# Fitting a nanobody to the helices of an S23 ribosomal protein

A histidine, set on a helical surface rich in glutamates, is the landmark of this site on the S23 ribosomal protein from Acidobacteriaceae.

Target: MQDFRQLAVWKRAHLLVLHIYEASEAMPEAERFGLLLNLRRTAISVASKIAEGSGRGSDAKFAIELRRSRAAITELEYLLLLSRDLGHLPETQFQSLTEEIVEVRKMISGLISRLTTAP

Starting nanobody: QWQLVESGGGLVQAGGSLRLSCTASGFTISKNAVGWYRQTAGNEREWVAFITKDDYINYADSVKGRFTISRDNAKNTVYLQMNSLKPEDTAVYYCATIKLIRRKWYEYWGQGTPVTVSS

Co-folded model of the target and the binder:
Amino acid sequence: MQDFRQLAVWKRAHLLVLHIYEASEAMPEAERFGLLLNLRRTAISVASKIAEGSGRGSDAKFAIELRRSRAAITELEYLLLLSRDLGHLPETQFQSLTEEIVEVRKMISGLISRLTTAP
Amino acid sequence: QWQLVESGGGLVQAGGSLRLSCTASGFTISKNAVGWYRQTAGNEREWVAFITKDDYINYADSVKGRFTISRDNAKNTVYLQMNSLKPEDTAVYYCATIKLIRRKWYEYWGQGTPVTVSS
Repeated sequence: MQDFRQLAVWKRAHLLVLHIYEASEAMPEAERFGLLLNLRRTAISVASKIAEGSGRGSDAKFAIELRRSRAAITELEYLLLLSRDLGHLPETQFQSLTEEIVEVRKMISGLISRLTTAP
Repeated sequence: QWQLVESGGGLVQAGGSLRLSCTASGFTISKNAVGWYRQTAGNEREWVAFITKDDYINYADSVKGRFTISRDNAKNTVYLQMNSLKPEDTAVYYCATIKLIRRKWYEYWGQGTPVTVSS
């Protein structure tokens, strides 16, 4: 069982969550129970699934939760695209957040690969 | 009142180096994300690199390993060290930041500094 706070992937995912919270301060009130809620829940899920998986006590169980985190980060990528296209997110911020997502997704995929390369 | 001024551009031979500066006035650069962008004639601006207030740094794939972004808080300045320059790096280079006003993000851009890389 690992302390998730020591995982490089979790550290980067947690930082992404903080950046999503900051960026979404620009969401209009009309989106409070729609896009804003979904965006923040999905971002939290990325980091929380990594933390949960690290506590599951086997590599196989860890990989299961990491796959769920990877699904969440892909959904997060879509929600950011939607936010930009609806005019809630400027292009420069969309670009920087998307690059963070790509980096975290690569780290998740790499960790899954390392945990599941045994027969 | 928020202003960014780029400097350090010029003509350089392929394989050479330049250091660009982005100096902020009217705000504290270390409390804001700052990005470098470049634009060739007739094309959209392309992201090059960014640094966040919490020191997360990322680069476009086309410049990874050749360009380095850094920040000097005492001089209120962000730098872009460009090494191993190629003719394809020829562009006007801009720095940019964002500000939250009444729940909307606004982009602030410098005037740009031209870089020409000759073969």

Numbering runs sequentially along each chain, not by an antibody scheme. Every structure and effect here is a computed prediction, untested by experiment.

At the start, the nanobody's CDR2 covers that histidine, H19, and reaches target R12, E22 and E100. CDR3 lies against the target loops around A26 and P90, while framework aromatics meet the helix carrying T92 and E99. Each mutant is built on and compared with the parent, the best design so far.

## 1. T52D + E107N

With T52D + E107N, the modelled interaction gets much weaker. In the parent, T52 rests against target H19 and E107 hydrogen-bonds to target T92. The mutant cannot be placed reliably, and either mutation could be responsible.

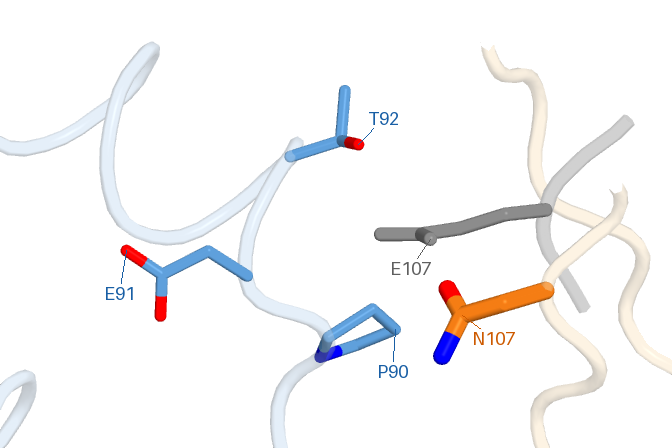
E107N near target P90, E91 and T92, with the old side chain gray, the new one orange and target residues blue. In every panel, a dashed line is a polar contact in that particular model; the discussion ignores those that don't recur across predictions.

## 2. R103S

R103S alone greatly weakens the modelled interaction. The parent's CDR3 arginine hydrogen-bonds to the backbone of target M27. Serine is probably too short to reach that loop, although there is no dependable mutant complex to inspect.

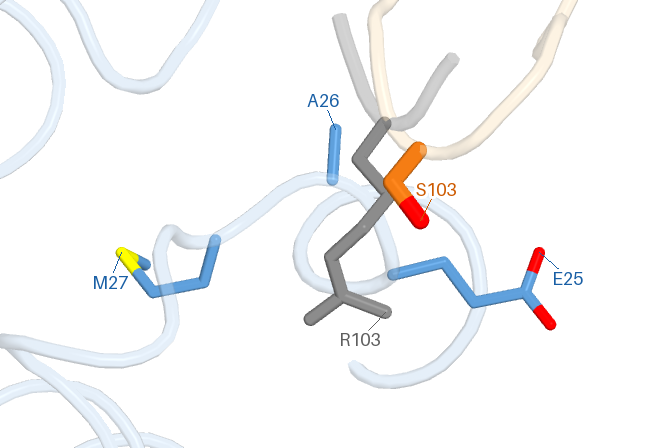
R103S beside target E25, A26 and M27.

## 3. F50Y + L100E + R103N

F50Y + L100E + R103N makes the modelled interaction far weaker and leaves the binding mode uncertain. The parent's F50, L100 and R103 contact target S96, A26 and M27, respectively. Losing the arginine might suffice, but a new carboxylate near the acidic target loop could also hurt.

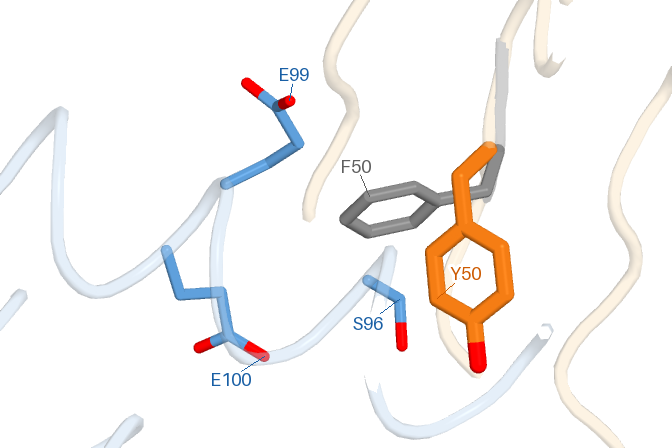
F50Y, laid onto the parent's pose, with target S96, E99 and E100.

## 4. T52N + Y56W

The modelled interaction weakens with T52N + Y56W. The parent's T52 meets target H19, while Y56 lies against R12, L15 and E100 and hydrogen-bonds to E103. Tryptophan may be too bulky there, but the mutant's placement is unreliable and the two effects cannot be separated.

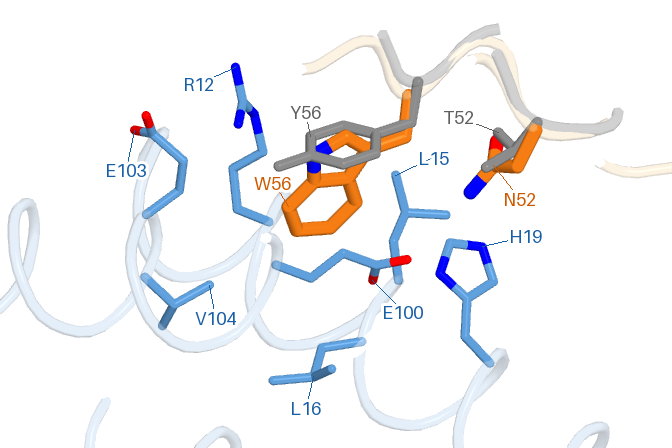
Y56W and T52N among target residues including R12, L15, H19, E100 and E103.

## 5. A33S

A33S strengthens the modelled interaction, and this mutant becomes the parent. Neither alanine nor serine at this CDR1 position holds a steady contact with the target, so the contacts do not explain the gain.

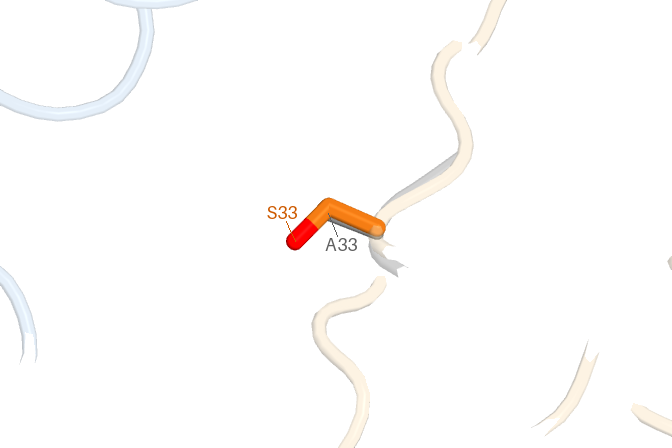
A33S, with no target residue near enough to draw.

## 6. N58Y + R103K + K104N

N58Y + R103K + K104N gives a much weaker modelled interaction, with no trustworthy placement. The parent's N58 and K104 only graze the target, whereas R103 engages target A26 and the M27 backbone. Lysine keeps the charge but lacks arginine's flat hydrogen-bonding group, a possible cause that this mutant does not isolate.

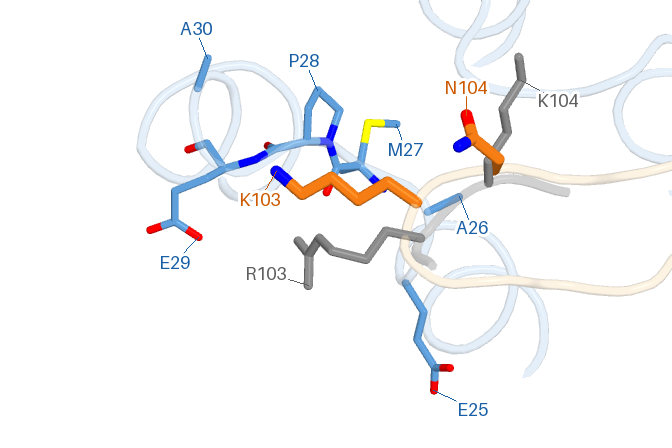
R103K and K104N, laid onto the parent's pose, along target residues E25 to A30.

## 7. D54M

After D54M, the modelled interaction is far weaker. The CDR2 aspartate hydrogen-bonds to target H19, and methionine is a poor substitute for a carboxylate in that role. The mutant's position is unresolved, but the result suggests that the histidine needs its polar partner.

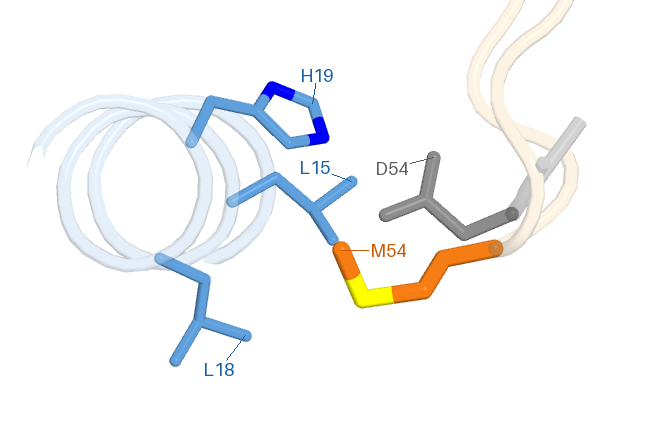
D54M beside target L15, L18 and H19.

## 8. R103G

R103G sharply weakens the modelled interaction, and no reliable complex emerges. Glycine has no side chain to lay against target A26 or extend to the M27 backbone. Together with R103S, this points to the arginine as an anchor for CDR3.

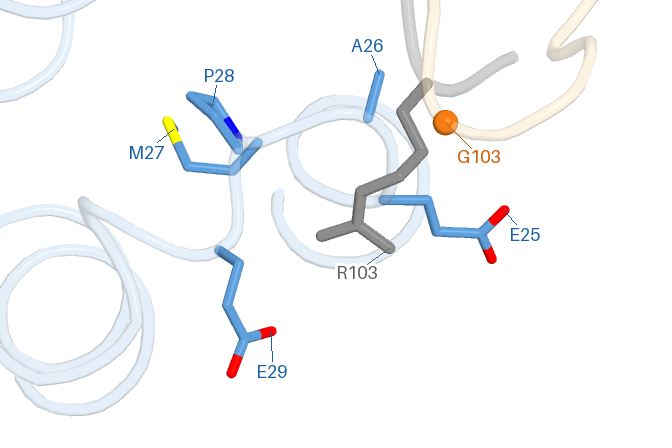
R103G along the target loop from E25 to E29.

## 9. T52Y

T52Y makes the modelled interaction much stronger and is carried forward. Threonine contacts only target H19. Tyrosine keeps that contact, lies against target E100 and hydrogen-bonds to S96 and E100, apparently because it is long enough to bridge the helices.

Elsewhere, binder Y37 and N58 gain hydrogen bonds to the target backbone at T92 and S96, respectively, and binder W47 settles against S96.

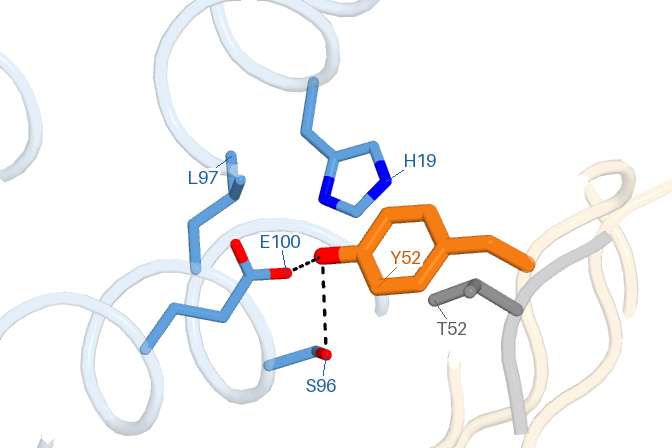
T52Y with target H19, S96, L97 and E100.

## 10. Y56F + I98A

With Y56F + I98A, the modelled interaction gets stronger, giving a new parent. F56 gives up the tyrosine's hydrogen bond, by now to target R12, but still covers R12, L15, H19 and E100, so the ring seems sufficient. In CDR3, A98 largely withdraws from target Q93.

Binder N58 gains a hydrogen bond to target S96, while binder W105 loses its bond to Q93 and its contact with E22. These trades do not clearly explain the gain or assign it to either mutation.

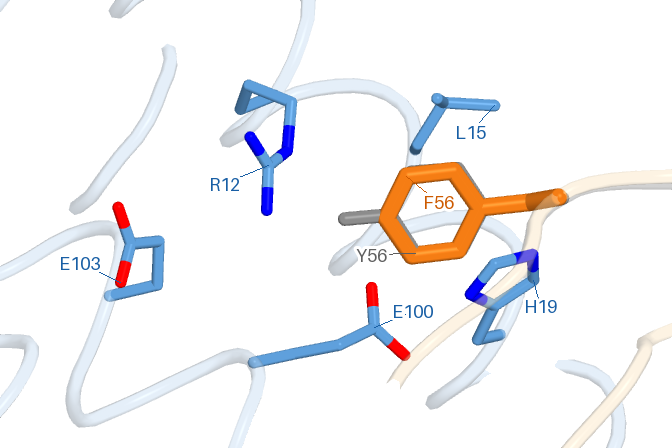
Y56F with target R12, L15, H19, E100 and E103.

## 11. F56R + A98D + L100S

F56R + A98D + L100S weakens the modelled interaction. D98 adds hydrogen bonds to target T92 and Q93, and S100 bonds to target E25, but R56 brings a positive charge close to target R12. That repulsion, along with losses such as a bond from binder E107 to T92, may outweigh the additions.

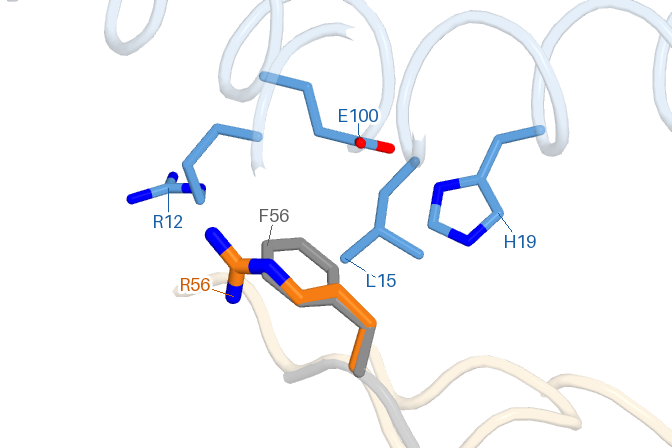
F56R beside target R12, L15, H19 and E100.

## 12. F50S + A96Q + E107N

The modelled interaction becomes far weaker with F50S + A96Q + E107N, and the nanobody shifts. Binder position 50 trades contact with target S96 for hydrogen bonds to T92, while binder Q96 stays peripheral. N107 loses the glutamate's bonds to T92, binder Y37 also lets go of T92, and Y52 loses its bond to target E100. The damage looks distributed, with no single mutation clearly to blame.

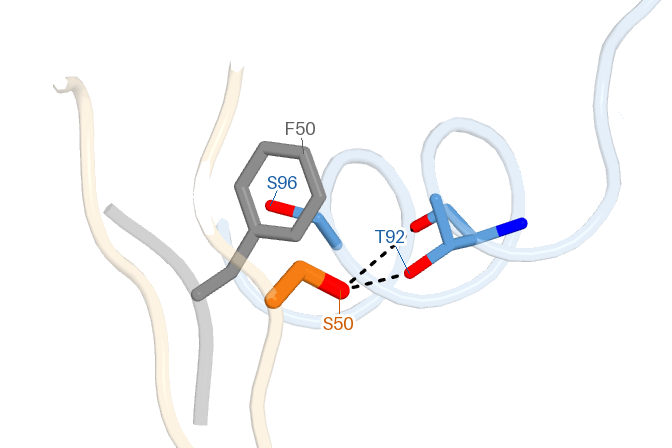
F50S with target T92 and S96.

## 13. Y52F

Y52F leaves the modelled interaction much weaker. The ring still sits against target H19 and E100, but the hydrogen bonds to S96 and E100 are gone. Since only the hydroxyl is removed, those bonds probably supply much of tyrosine's advantage.

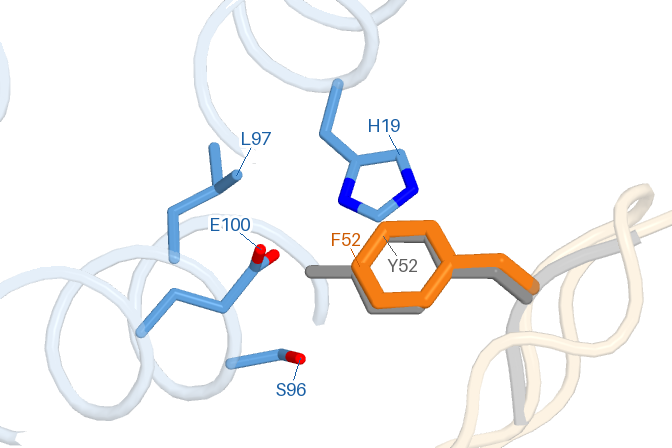
Y52F with target H19, S96, L97 and E100.

## 14. Y52Q

With Y52Q, the modelled interaction also weakens greatly. Glutamine touches target H19 and hydrogen-bonds to E100, but loses the S96 bond and the ring's packing against E100. Contacts elsewhere rearrange, including a new salt bridge from binder D61 to target K106. Position 52 seems to need ring and hydroxyl together.

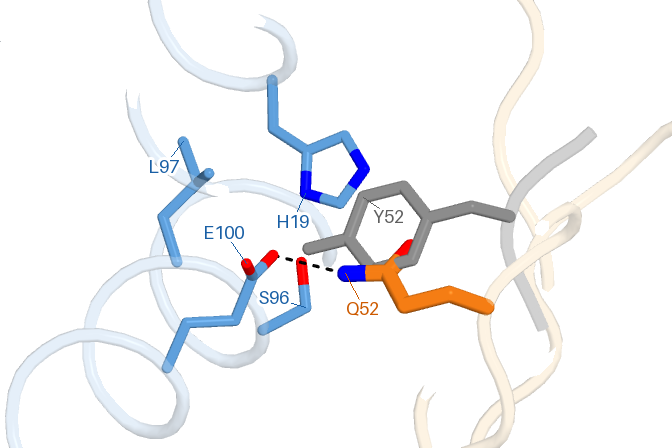
Y52Q with target H19, S96, L97 and E100.

## 15. R103Y + E107R

R103Y + E107R produces a far weaker modelled interaction and no dependable binding mode. In this parent, R103 forms a salt bridge with target E29, which tyrosine cannot replace. E107 hydrogen-bonds to target T92 near the start of a helix, a setting that generally suits negative charge. Either loss could matter.

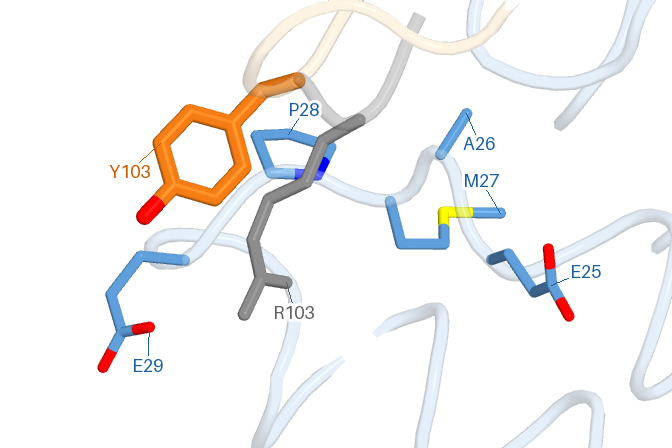
R103Y along target residues E25 to E29.

## 16. Y59F

Y59F leaves the modelled interaction essentially unchanged, so the parent stays. Either ring merely brushes target E99, and this CDR2 hydroxyl appears to contribute little.

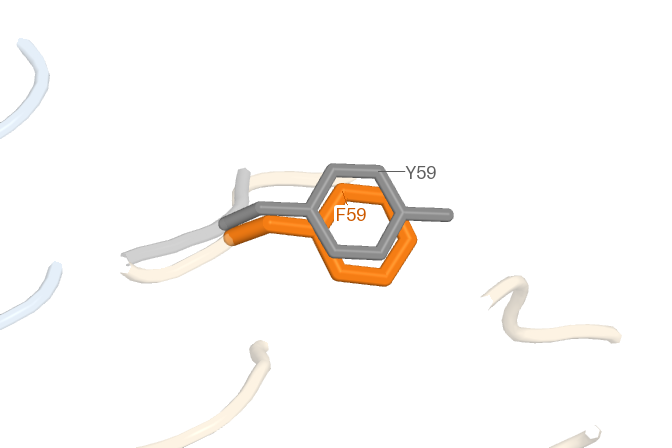
Y59F, with no target residue close enough to show.

## 17. V34M

The modelled interaction holds about level with V34M, which is not kept. This CDR1 position has no steady target contact before or after. Binder Y52 picks up a contact with target L97, without evident benefit.

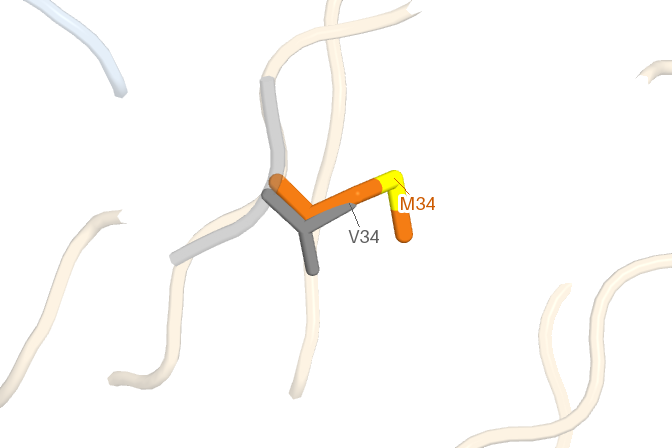
V34M, with no target residue within drawing range.

## 18. N32Y + K53R + L100A

N32Y + K53R + L100A strengthens the modelled interaction and is kept. R53 preserves lysine's salt bridge to target E22, lies against that residue and also pairs with E25, as suits arginine's broad charged group. Y32 makes no steady contact, and A100 retreats from target E25 and A26.

Binder S33 now hydrogen-bonds to target E22, binder Y52 reaches L97, and CDR3 trades some packing on A26, P90 and Q93 for contact with P28. K53R is a plausible contributor, but it is never tested alone.

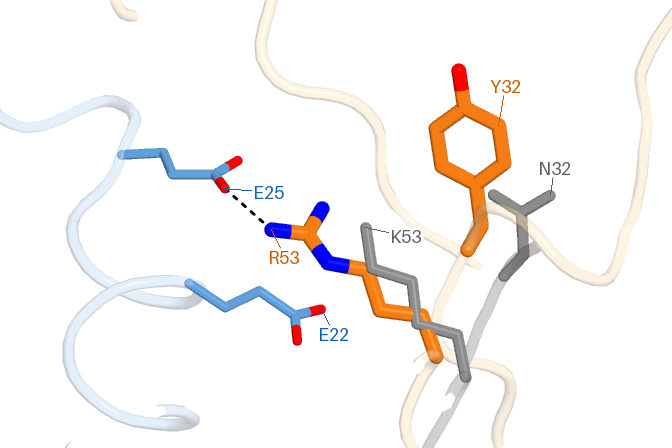
K53R and N32Y with target E22 and E25.

## What this target wants from a binder

The best design carries N32Y + A33S + T52Y + K53R + Y56F + I98A + L100A. Its interface is confidently predicted, and its modelled interaction is much stronger than the starting nanobody's.

Final nanobody: QWQLVESGGGLVQAGGSLRLSCTASGFTISKYSVGWYRQTAGNEREWVAFIYRDDFINYADSVKGRFTISRDNAKNTVYLQMNSLKPEDTAVYYCATAKAIRRKWYEYWGQGTPVTVSS

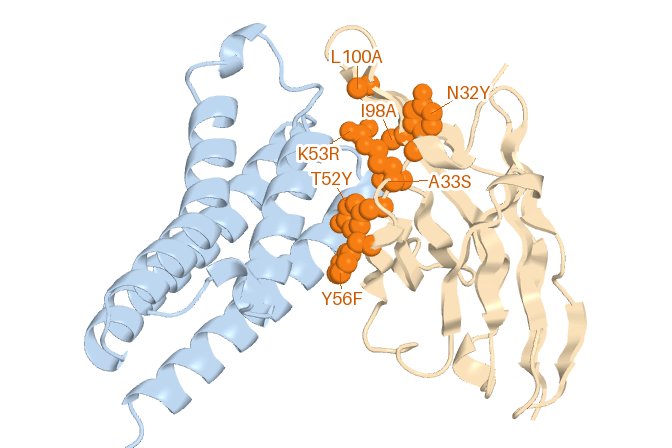
The final complex, with the target pale blue, the binder pale orange and side chains that differ from the start as orange spheres.

The predictions favor a CDR2 built around target H19: tyrosine at 52 to bridge to target S96 and E100, and aspartate at 54 to bond with the histidine. With less direct support, they favor phenylalanine at 56 against target R12 and L15, and arginine at 53 facing target E22 and E25.

In CDR3, they favor arginine at 103 for the target's M27 backbone and E29. Glutamate at 107 suits the helix start at target E91 and T92, though it is only replaced alongside other mutations. Binder Y37, W47, F50, W105 and W109 supply the surrounding aromatic packing.

The models argue against shortening R103, replacing D54 with a nonpolar side chain, or removing either the ring or the hydroxyl of Y52. A positive charge next to target R12 is probably best avoided too.